# Reading the interface of a minibinder for a DUF2846 protein

The starting design is a 65-residue minibinder that sits against the β-strands of its target, a DUF2846 domain-containing protein from Pseudomonadota.

Target sequence: MRPRRHLGGLLILACLFLAGCSSTPELAEPEGEQPSLVFGHIDMSDAPTDLGWVSMKRMRPLTETPYYSFWVVDGTFFVSNTPPGTYKFVNFGGHSGWKNMNATYSFPDQGKGELDREIHKQGLYYVGSWKYKKIKTGIFQADKFDLVRVSAPTERELLERILPYAKHDLWKKAIERRTRELKK

Starting design: MFKIKKLEITDPKKYQEVIEKYPNNFAEAFHEFAMANGGKASLKKFAEYLKEKFKGAQTLEVEEE

Predicted starting complex, target first:
Amino acid sequence: MRPRRHLGGLLILACLFLAGCSSTPELAEPEGEQPSLVFGHIDMSDAPTDLGWVSMKRMRPLTETPYYSFWVVDGTFFVSNTPPGTYKFVNFGGHSGWKNMNATYSFPDQGKGELDREIHKQGLYYVGSWKYKKIKTGIFQADKFDLVRVSAPTERELLERILPYAKHDLWKKAIERRTRELKK
Amino acid sequence: MFKIKKLEITDPKKYQEVIEKYPNNFAEAFHEFAMANGGKASLKKFAEYLKEKFKGAQTLEVEEE
């Protein structure tokens, strides 16, 4: 007989702890007359973790609050109201299949800023769809990975995934207009 | 990576609790802090937030690595 004490009460998932938190994904009200959105996707299916966070840093101009964090939903990451500037992606990460473990990764500097973004004016900025690809290493070497550009999900598909989080008409109009352009 | 650069806690029991409960990478916690604060943040303000959570900490600094 092996009655395992079920720790369901303690493992009432982050969802139950988040029940006291009112924060859910949503595009903030647009700042100014034109919306600004940065978005992309990372496929973590071959990674040790899922995708739970992504951040970038506004490198120019430098401000007192230069880091921007993204909403993340099913590998799609997005953040609104990014002002003009030069941005560098900093890190991403998530939880492993083991609930007590997580990992954070630095964005590889492949192509010297292929993910880095210069935002000159407001607009919708697709930064690509990527896949975490494990790089085979030797038994005594640390694990390595790369981010490989992939063709799916497309920009249009991601905008369709983001649209339900757009409560303000300016976001809806901008996303729908861009989506129509991409069908051409 | 967001790591604790400097942490001073005078009570050794509390110091041990902090380092055992919080890994040396705070990217997830930084994400939660940033999202609660409009989606953008600084490491300085995040360190102030962490210092309040680590009651008894005299010094706490965070760095990007």
């Amino acid at each position: 007989m092996r009655p395992r004490r079920h720790l369901g009460g303690l493992l009432i998932l982050a969802c139950l702890f988040l029940a006291g938190c009112s924060s859910t994904p949503e595009l903030a009200e647009p700042e100014g007359e034109q919306p600004s959105l940065v978005f992309g996707h990372i496929d973590m299916s071959d990674a040790p973790t899922d995708l739970g966070w992504v951040s970038m840093k506004r490198m120019r101009p430098l401000t007192e609050t230069p880091y921007y964090s993204f909403w993340v939903v099913d590998g799609t990451f997005f953040v609104s109201n990014t002002p003009p500037g030069t941005y560098k992606f900093v890190n991403f990460g998530g939880h492993s299949g083991w609930k007590n473990m997580n990992a954070t990764y630095s964005f590889p500097d492949q192509g010297k800023g292929e993910l880095d973004r210069e935002i000159h004016k407001q607009g919708l900025y697709y930064v690509g769809s990527w896949k975490y690809k494990k790089i085979k290493t030797g038994i005594f070497q640390a694990d390595k990975f790369d981010l490989v550009r992939v063709s799916a999900p497309t920009e249009r598909e991601l905008l369709e995934r983001i649209l339900p989080y757009a409560k303000h008409d300016l976001w809806k109009k901008a996303i729908e207009r861009r989506t129509r352009e991409l069908k051409k | 990576m967001f790591k604790i650069k400097k942490l001073e806690i005078t009570d050794p029991k509390k110091y041990q609790e902090v380092i055992e409960k919080y890994p040396n990478n705070f990217a997830e916690a930084f994400h939660e802090f940033a999202m609660a604060n409009g989606g953008k943040a600084s490491l300085k303000k995040f360190a102030e937030y962490l210092k309040e959570k680590f009651k008894g900490a005299q010094t706490l600094e965070v760095e990007e690595e």

All structures here are computed, and every binding outcome is judged from those models, not from measurement.

The binder's second helix lies across the target's strands. On this helix, Asn25 hydrogen-bonds to target Thr104, while Ala27, Glu28 and His31 gather around target Trp53. Phe30 rests on target Tyr67, and Met35 covers target Ser69, Phe70 and Trp71.

In the following loop, binder Gly39 and Ala41 pair backbone to backbone with target Ser69 and Tyr67. Binder Phe2, Leu43 and Glu64 also meet Tyr67, and Glu64 forms a salt bridge with target Lys57.

Each mutant is made from, and compared with, the best design so far, called the reference.

## 1. E28T

Carrying E28T, the binder is predicted to bind the target far less readily. In the reference, Glu28 extends from helix 2, lies against target Trp53 and hydrogen-bonds to target His95 and Asn102. The mutant has no reliable docked model, so its contacts cannot be read. Threonine is probably too short to reach these partners, and its β-branched side chain is also less suited to a helix. Glu28 stays.

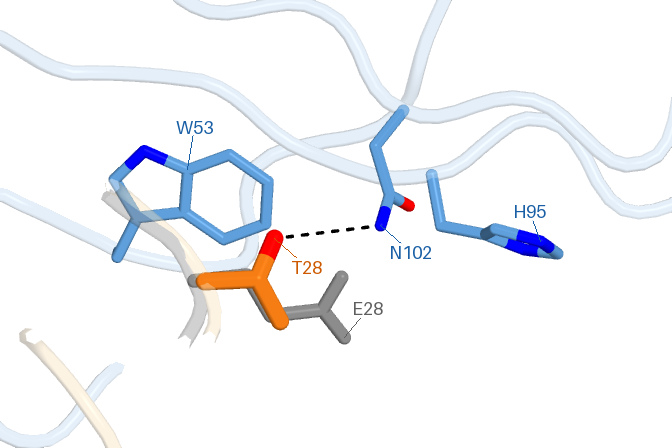
E28T beside target Trp53, His95 and Asn102, with the old side chain in gray, the new one in orange and target residues in blue. The close-ups each come from a single predicted structure, whose polar contacts are dashed; the text goes by what most predictions agree on, which may be fewer bonds.

## 2. N25S

Predicted binding under N25S is impaired. Asn25, early in helix 2, both touches and hydrogen-bonds to target Thr104, whereas the serine mutant cannot be placed with confidence. Serine can also form hydrogen bonds, but its shorter side chain may not span the gap. The mutation is dropped.

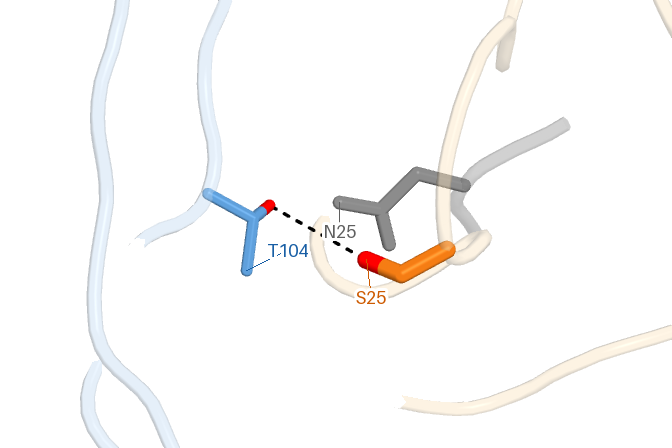
N25S near target Thr104.

## 3. H31F and K40L

Once H31F and K40L are made, the binder is expected to grip the target far more loosely than the reference does. His31 in helix 2 normally leans on target Trp53, and the loop residue Lys40 on target Tyr68. Both mutations replace a polar side chain with a hydrophobic one, and no trustworthy complex results. Because they arrive together, we cannot divide the blame. Neither is kept.

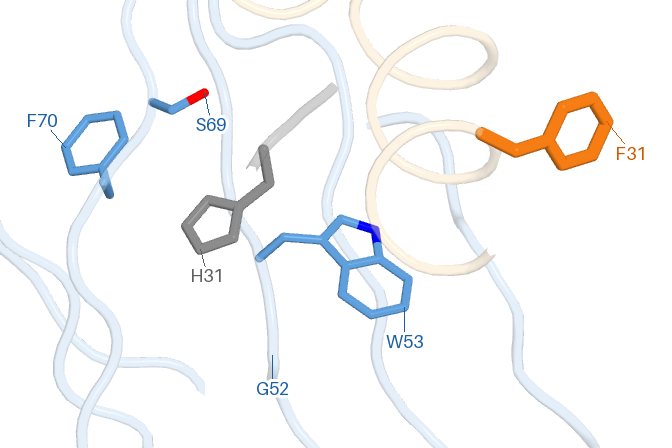
H31F, with the mutant laid onto the reference pose, near target Gly52, Trp53, Ser69 and Phe70.

## 4. H31L

With H31L alone in place, the binder falls far below the reference in predicted binding. Its position on the target becomes uncertain, so there is no new contact to compare with that of His31 on target Trp53. Histidine offers a flat ring together with hydrogen-bonding nitrogens. Phenylalanine keeps only a ring and leucine neither feature, which suggests that hydrophobic bulk is not enough here. His31 remains.

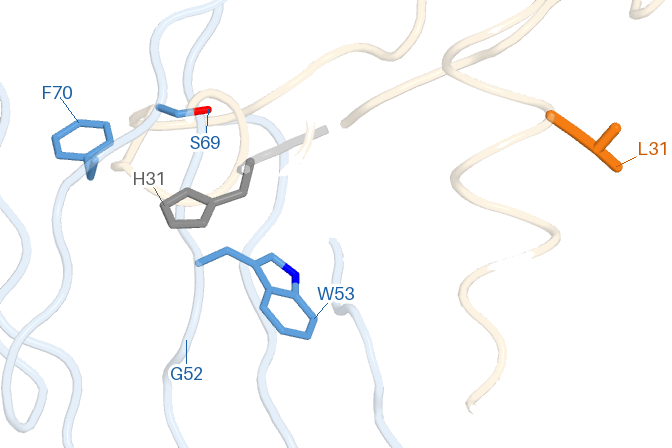
H31L, with the mutant laid onto the reference pose, beside target Gly52, Trp53, Ser69 and Phe70.

## 5. M1Y

Given M1Y, the binder is modelled as binding less readily. Met1, at the binder's N-terminus, rests on target Thr104, and the tyrosine mutant has no dependable pose. A rigid ring may fit less easily than a flexible methionine, though the contacts do not establish this. The reference is unchanged.

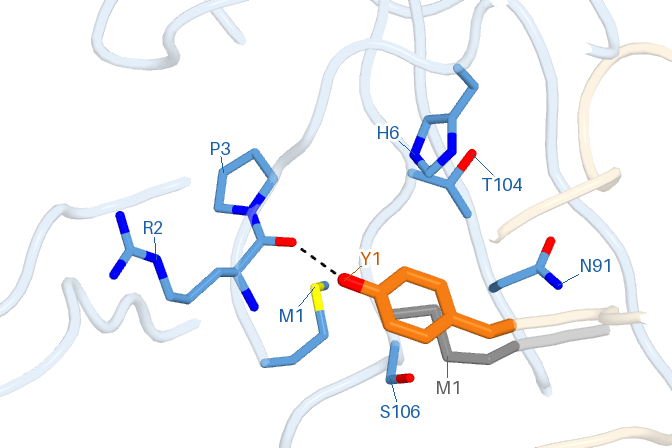
Binder M1Y with the target's Met1, Arg2, Pro3, His6, Asn91, Thr104 and Ser106.

## 6. F2M

Binding under F2M is predicted to improve. Phe2, in the N-terminal loop, lies against target Tyr67 and Val90, but Met2 makes no lasting contact with the target.

The binder shifts, and its Asn24 gains a hydrogen bond to target Asn91, along with packing and a backbone hydrogen bond at target Thr104. In exchange, binder Met1 leaves Thr104, Glu28 stops packing against target His95, and Glu64 loses its salt bridge to target Lys57. Removing the ring may let helix 2 settle more favorably, an example of a mutation acting through other residues. This mutant becomes the reference.

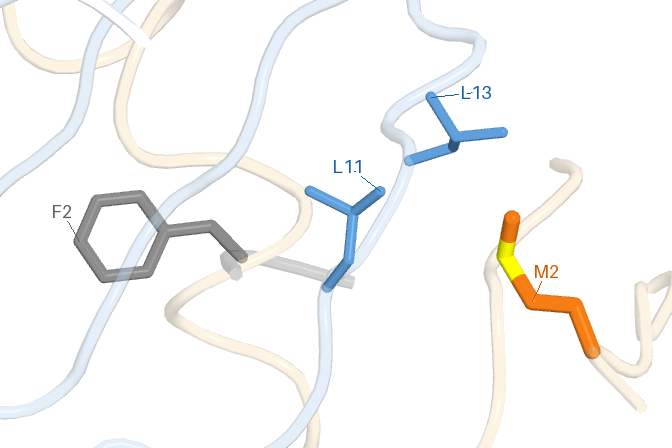
F2M, with the old binder laid onto the new pose, shown with target Leu11 and Leu13.

## 7. G39Q

Once G39Q is made, the binder is expected to grip more tightly than the reference. Gly39, in the loop after helix 2, offers only its backbone hydrogen bond to target Ser69. Gln39 keeps this, adds hydrogen bonds to the Ser69 backbone and to target Trp71, and lies against Trp71 and target Val79.

The pose shifts, and binder His31 gives up the hydrogen bonds it makes in the reference to target Ser69 and the Phe70 backbone. The trade seems worthwhile because glutamine supplies both a carbon stem for packing and an amide for polar partners. G39Q is carried forward.

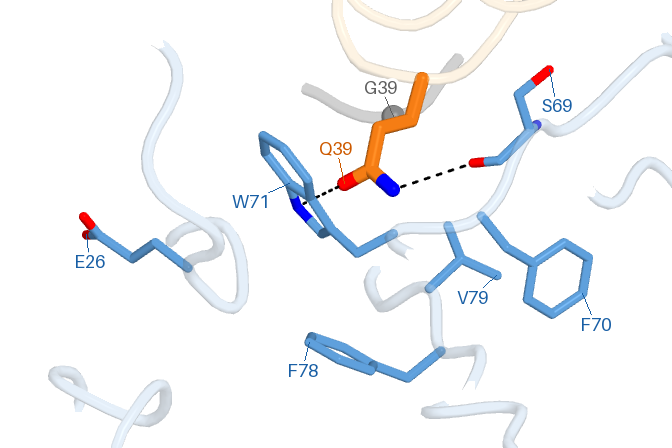
G39Q among target Glu26, Ser69, Phe70, Trp71, Phe78 and Val79.

## 8. K53R

With K53R in place, the binder roughly matches the reference in predicted binding. Lys53 in helix 3 has no persistent target contact, and arginine only grazes target Leu13. Elsewhere, binder Glu28 regains its packing against target His95. A swap that preserves charge at the margin of the interface plausibly changes little, and it is not retained.

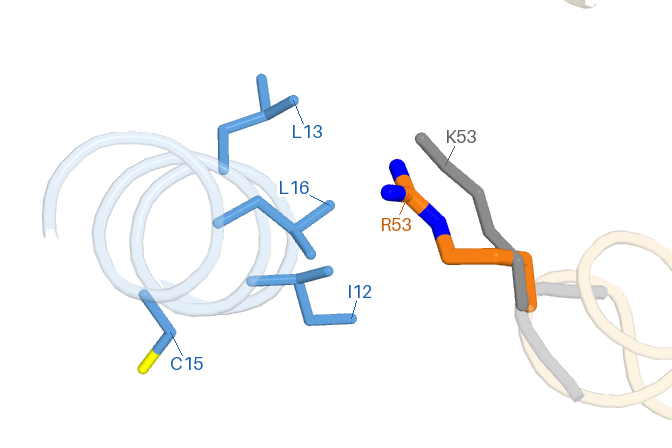
K53R near target Ile12, Leu13, Cys15 and Leu16.

## 9. I9V and E28Q

Carrying I9V and E28Q, the binder is predicted to bind about as before. Position 9, in the binder's first strand, makes no sustained target contact with either side chain. In a shifted pose, Gln28 keeps the packing on target Trp53 and the hydrogen bond to target Asn102, but loses the bond to target His95.

Set beside E28T, this suggests that length and a polar tip matter more than charge at position 28, although E28Q is not tested alone. Neither mutation is adopted.

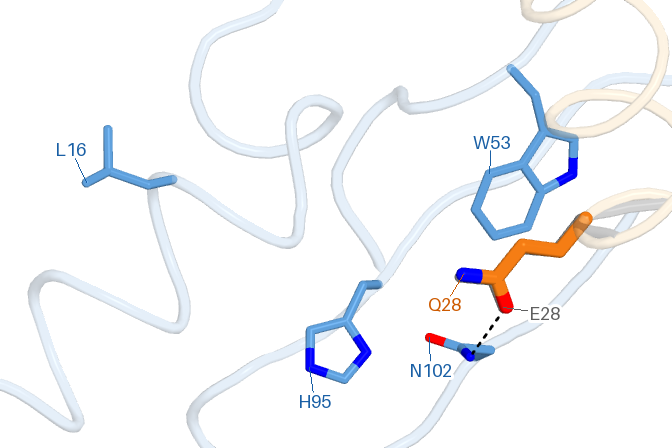
E28Q with target Leu16, Trp53, His95 and Asn102.

## 10. K40R

Predicted binding under K40R is essentially preserved. Like lysine, Arg40 lies along target Tyr68. As the pose shifts, it adds a hydrogen bond to that tyrosine and a salt bridge to target Glu31. These bring no clear benefit, perhaps because exposed polar groups already interact well with water. Lys40 stays.

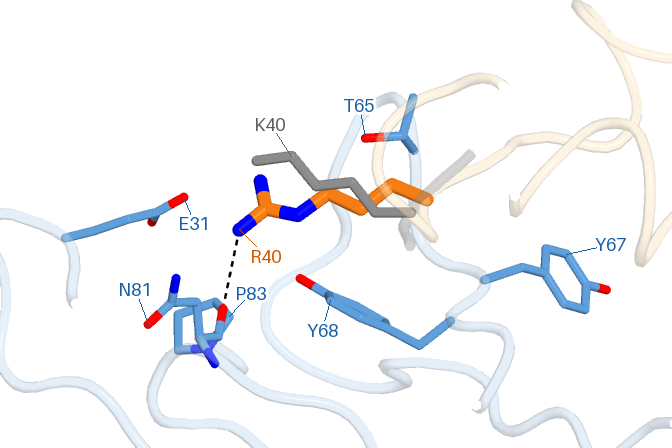
K40R with target Glu31, Thr65, Tyr67, Tyr68, Asn81 and Pro83.

## 11. Q39I

Once Q39I is made, the modelled grip is far looser than that of the reference. Ile39 keeps the backbone pairing with target Ser69 and still touches target Val79. It loses glutamine's extra bond to the Ser69 backbone and all contact with target Trp71.

The binder shifts, and its Met35 leaves target Phe70, while Glu28 gains packing on target His95. A shorter, branched, nonpolar side chain apparently cannot serve the partners that glutamine reaches. Gln39 is retained.

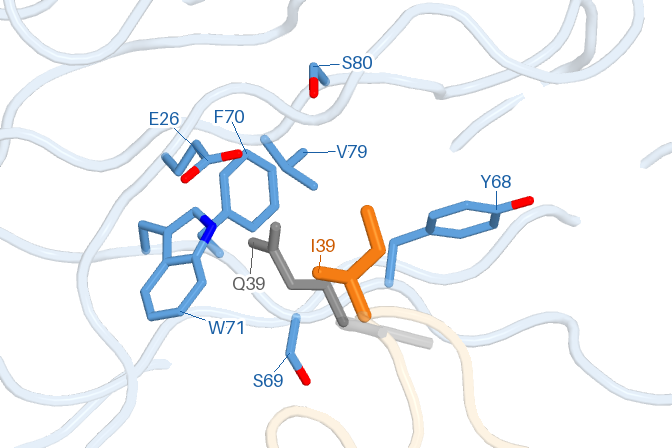
Q39I with target Glu26, Tyr68, Ser69, Phe70, Trp71, Val79 and Ser80.

## 12. Q39M

With Q39M in place, the binder underperforms the reference in predicted binding. Met39 keeps the backbone pairing and packs against target Ser69, Phe70, Trp71 and Val79, but the amide's hydrogen bonds disappear. Binder Met35 also loses touch with Ser69 and Phe70.

Methionine has roughly glutamine's reach, which may explain why it costs less than isoleucine. The remaining deficit points to the value of the amide, and the reference stands.

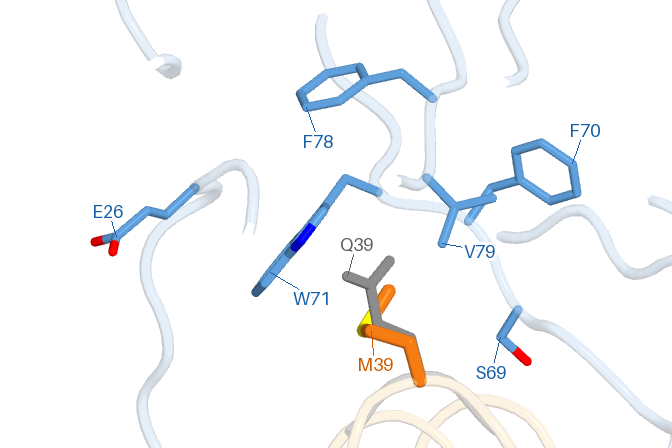
Q39M among target Glu26, Ser69, Phe70, Trp71, Phe78 and Val79.

## 13. I4W and K40L

Given I4W and K40L, the binder is computed to bind far less readily. Ile4 is a loop residue with no stable target contact, Lys40 rests on target Tyr68, and the mutant yields no convincing complex. A bulky tryptophan could disturb the binder's fold, or leucine could suit the surroundings of Tyr68 poorly. K40L has appeared only alongside another mutation, so its own effect is unresolved. Both are discarded.

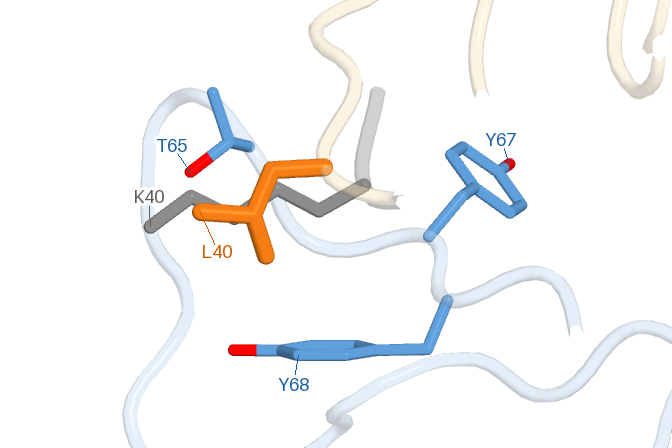
K40L near target Thr65, Tyr67 and Tyr68.

## 14. L43Q and E64N

Binding under L43Q and E64N is predicted to improve. Gln43 in helix 3 sits against target Tyr67, as leucine does. Binder position 64, near the C-terminus, has no regular target contact in either the reference or the mutant.

The pose shifts so that binder Lys45 replaces Ser42 against target Thr65. This comparison alone cannot say which mutation is responsible, and both enter the reference.

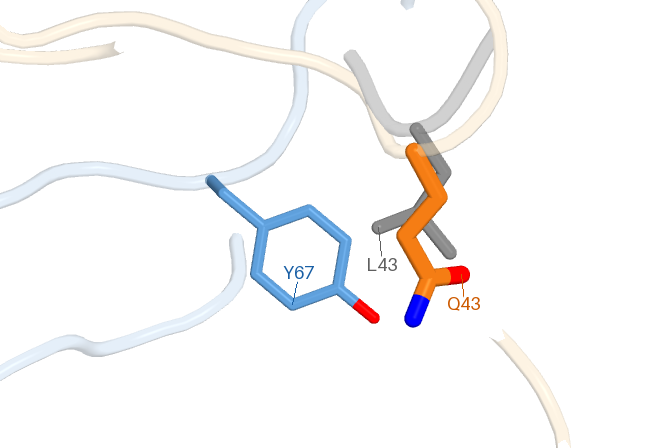
L43Q beside target Tyr67.

## 15. Q43L

Once Q43L is made, the binder is expected to grip more loosely than the reference. This restores leucine while keeping Asn64, so it isolates position 43. The contact with target Tyr67 persists, but the pose moves again, and binder Ser42 takes target Thr65 back from Lys45.

Glutamine therefore appears to contribute in its own right, possibly by changing how helix 3 is seated. The Tyr67 contact, common to both side chains, does not explain the difference. Gln43 stays.

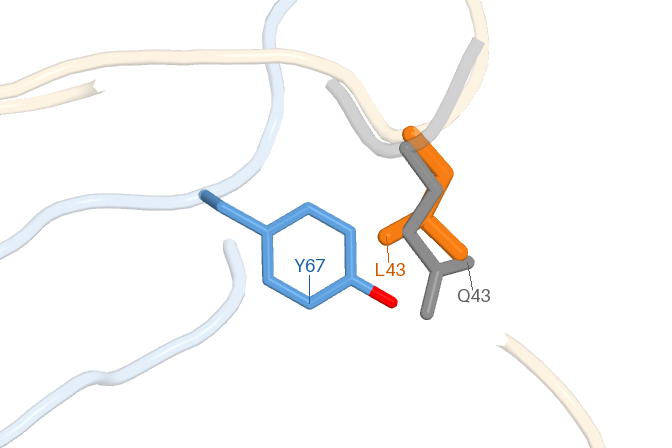
Q43L beside target Tyr67.

## 16. P23F

With P23F in place, the binder falls far short of the reference in predicted binding. Pro23, at the start of helix 2, only brushes target Asn91, and the mutant cannot be docked with confidence. Proline often favors the first turn of a helix and may help position the neighboring Asn24, while a large ring could crowd this spot. Pro23 is kept.

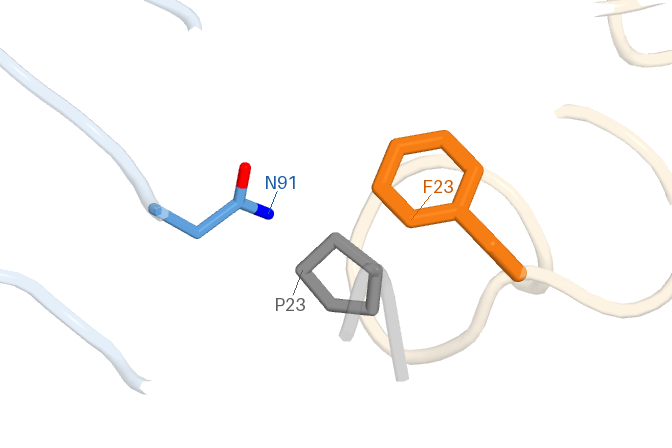
P23F, with the mutant laid onto the reference pose, near target Asn91.

## The resulting design

The best design is mutant 14, which carries F2M, G39Q, L43Q and E64N. It is predicted to bind far better than the starting design, and its interface is modelled with confidence.

Final design: MMKIKKLEITDPKKYQEVIEKYPNNFAEAFHEFAMANGQKASQKKFAEYLKEKFKGAQTLEVENE

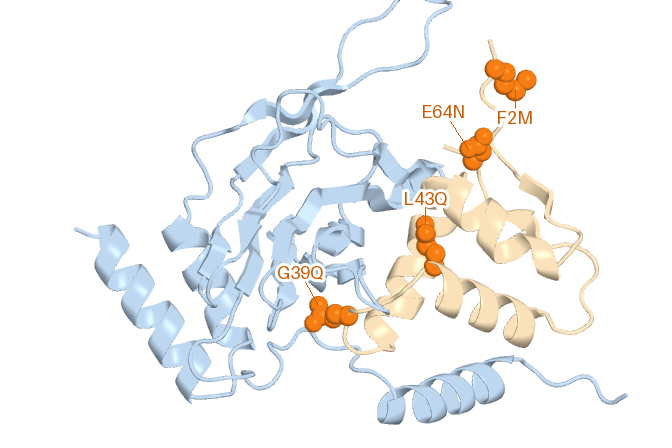
The whole final complex, with the target in pale blue, the binder in pale orange and the side chains that differ from the start as orange spheres.

## What this target wants from a binder

Along helix 2, the predictions favor polar side chains that reach their partners. Binder Asn24 hydrogen-bonds to target Asn91 and Ser106 and rests on Thr104, as does Ala27 by packing alone. Position 28 suits a long side chain with a polar tip, such as glutamate, lying on target Trp53 and reaching His95 and Asn102. Histidine is favored at 31, also against Trp53. Binder Phe30 and Met35 supply hydrophobic packing on target Tyr67 and Ser69 to Trp71, though neither is varied here.

In the following loop, the models pair the backbones of binder residues 39 and 41 with target Ser69 and Tyr67. They favor glutamine at 39, where it both packs and hydrogen-bonds at Trp71, and accept lysine or arginine at 40 along target Tyr68. In helix 3 they prefer glutamine to leucine at 43, with Lys45 touching target Thr65 and forming a salt bridge to target Glu64. At binder position 2, methionine is favored over phenylalanine.

The predictions argue against shortening binder residues 25 or 28, against purely hydrophobic replacements for His31 or Gln39, and against tyrosine at 1 or phenylalanine at 23. Leucine at 40 is suspect but untested alone. Overall, they favor side chains that combine packing with well-placed hydrogen bonds over added hydrophobic bulk.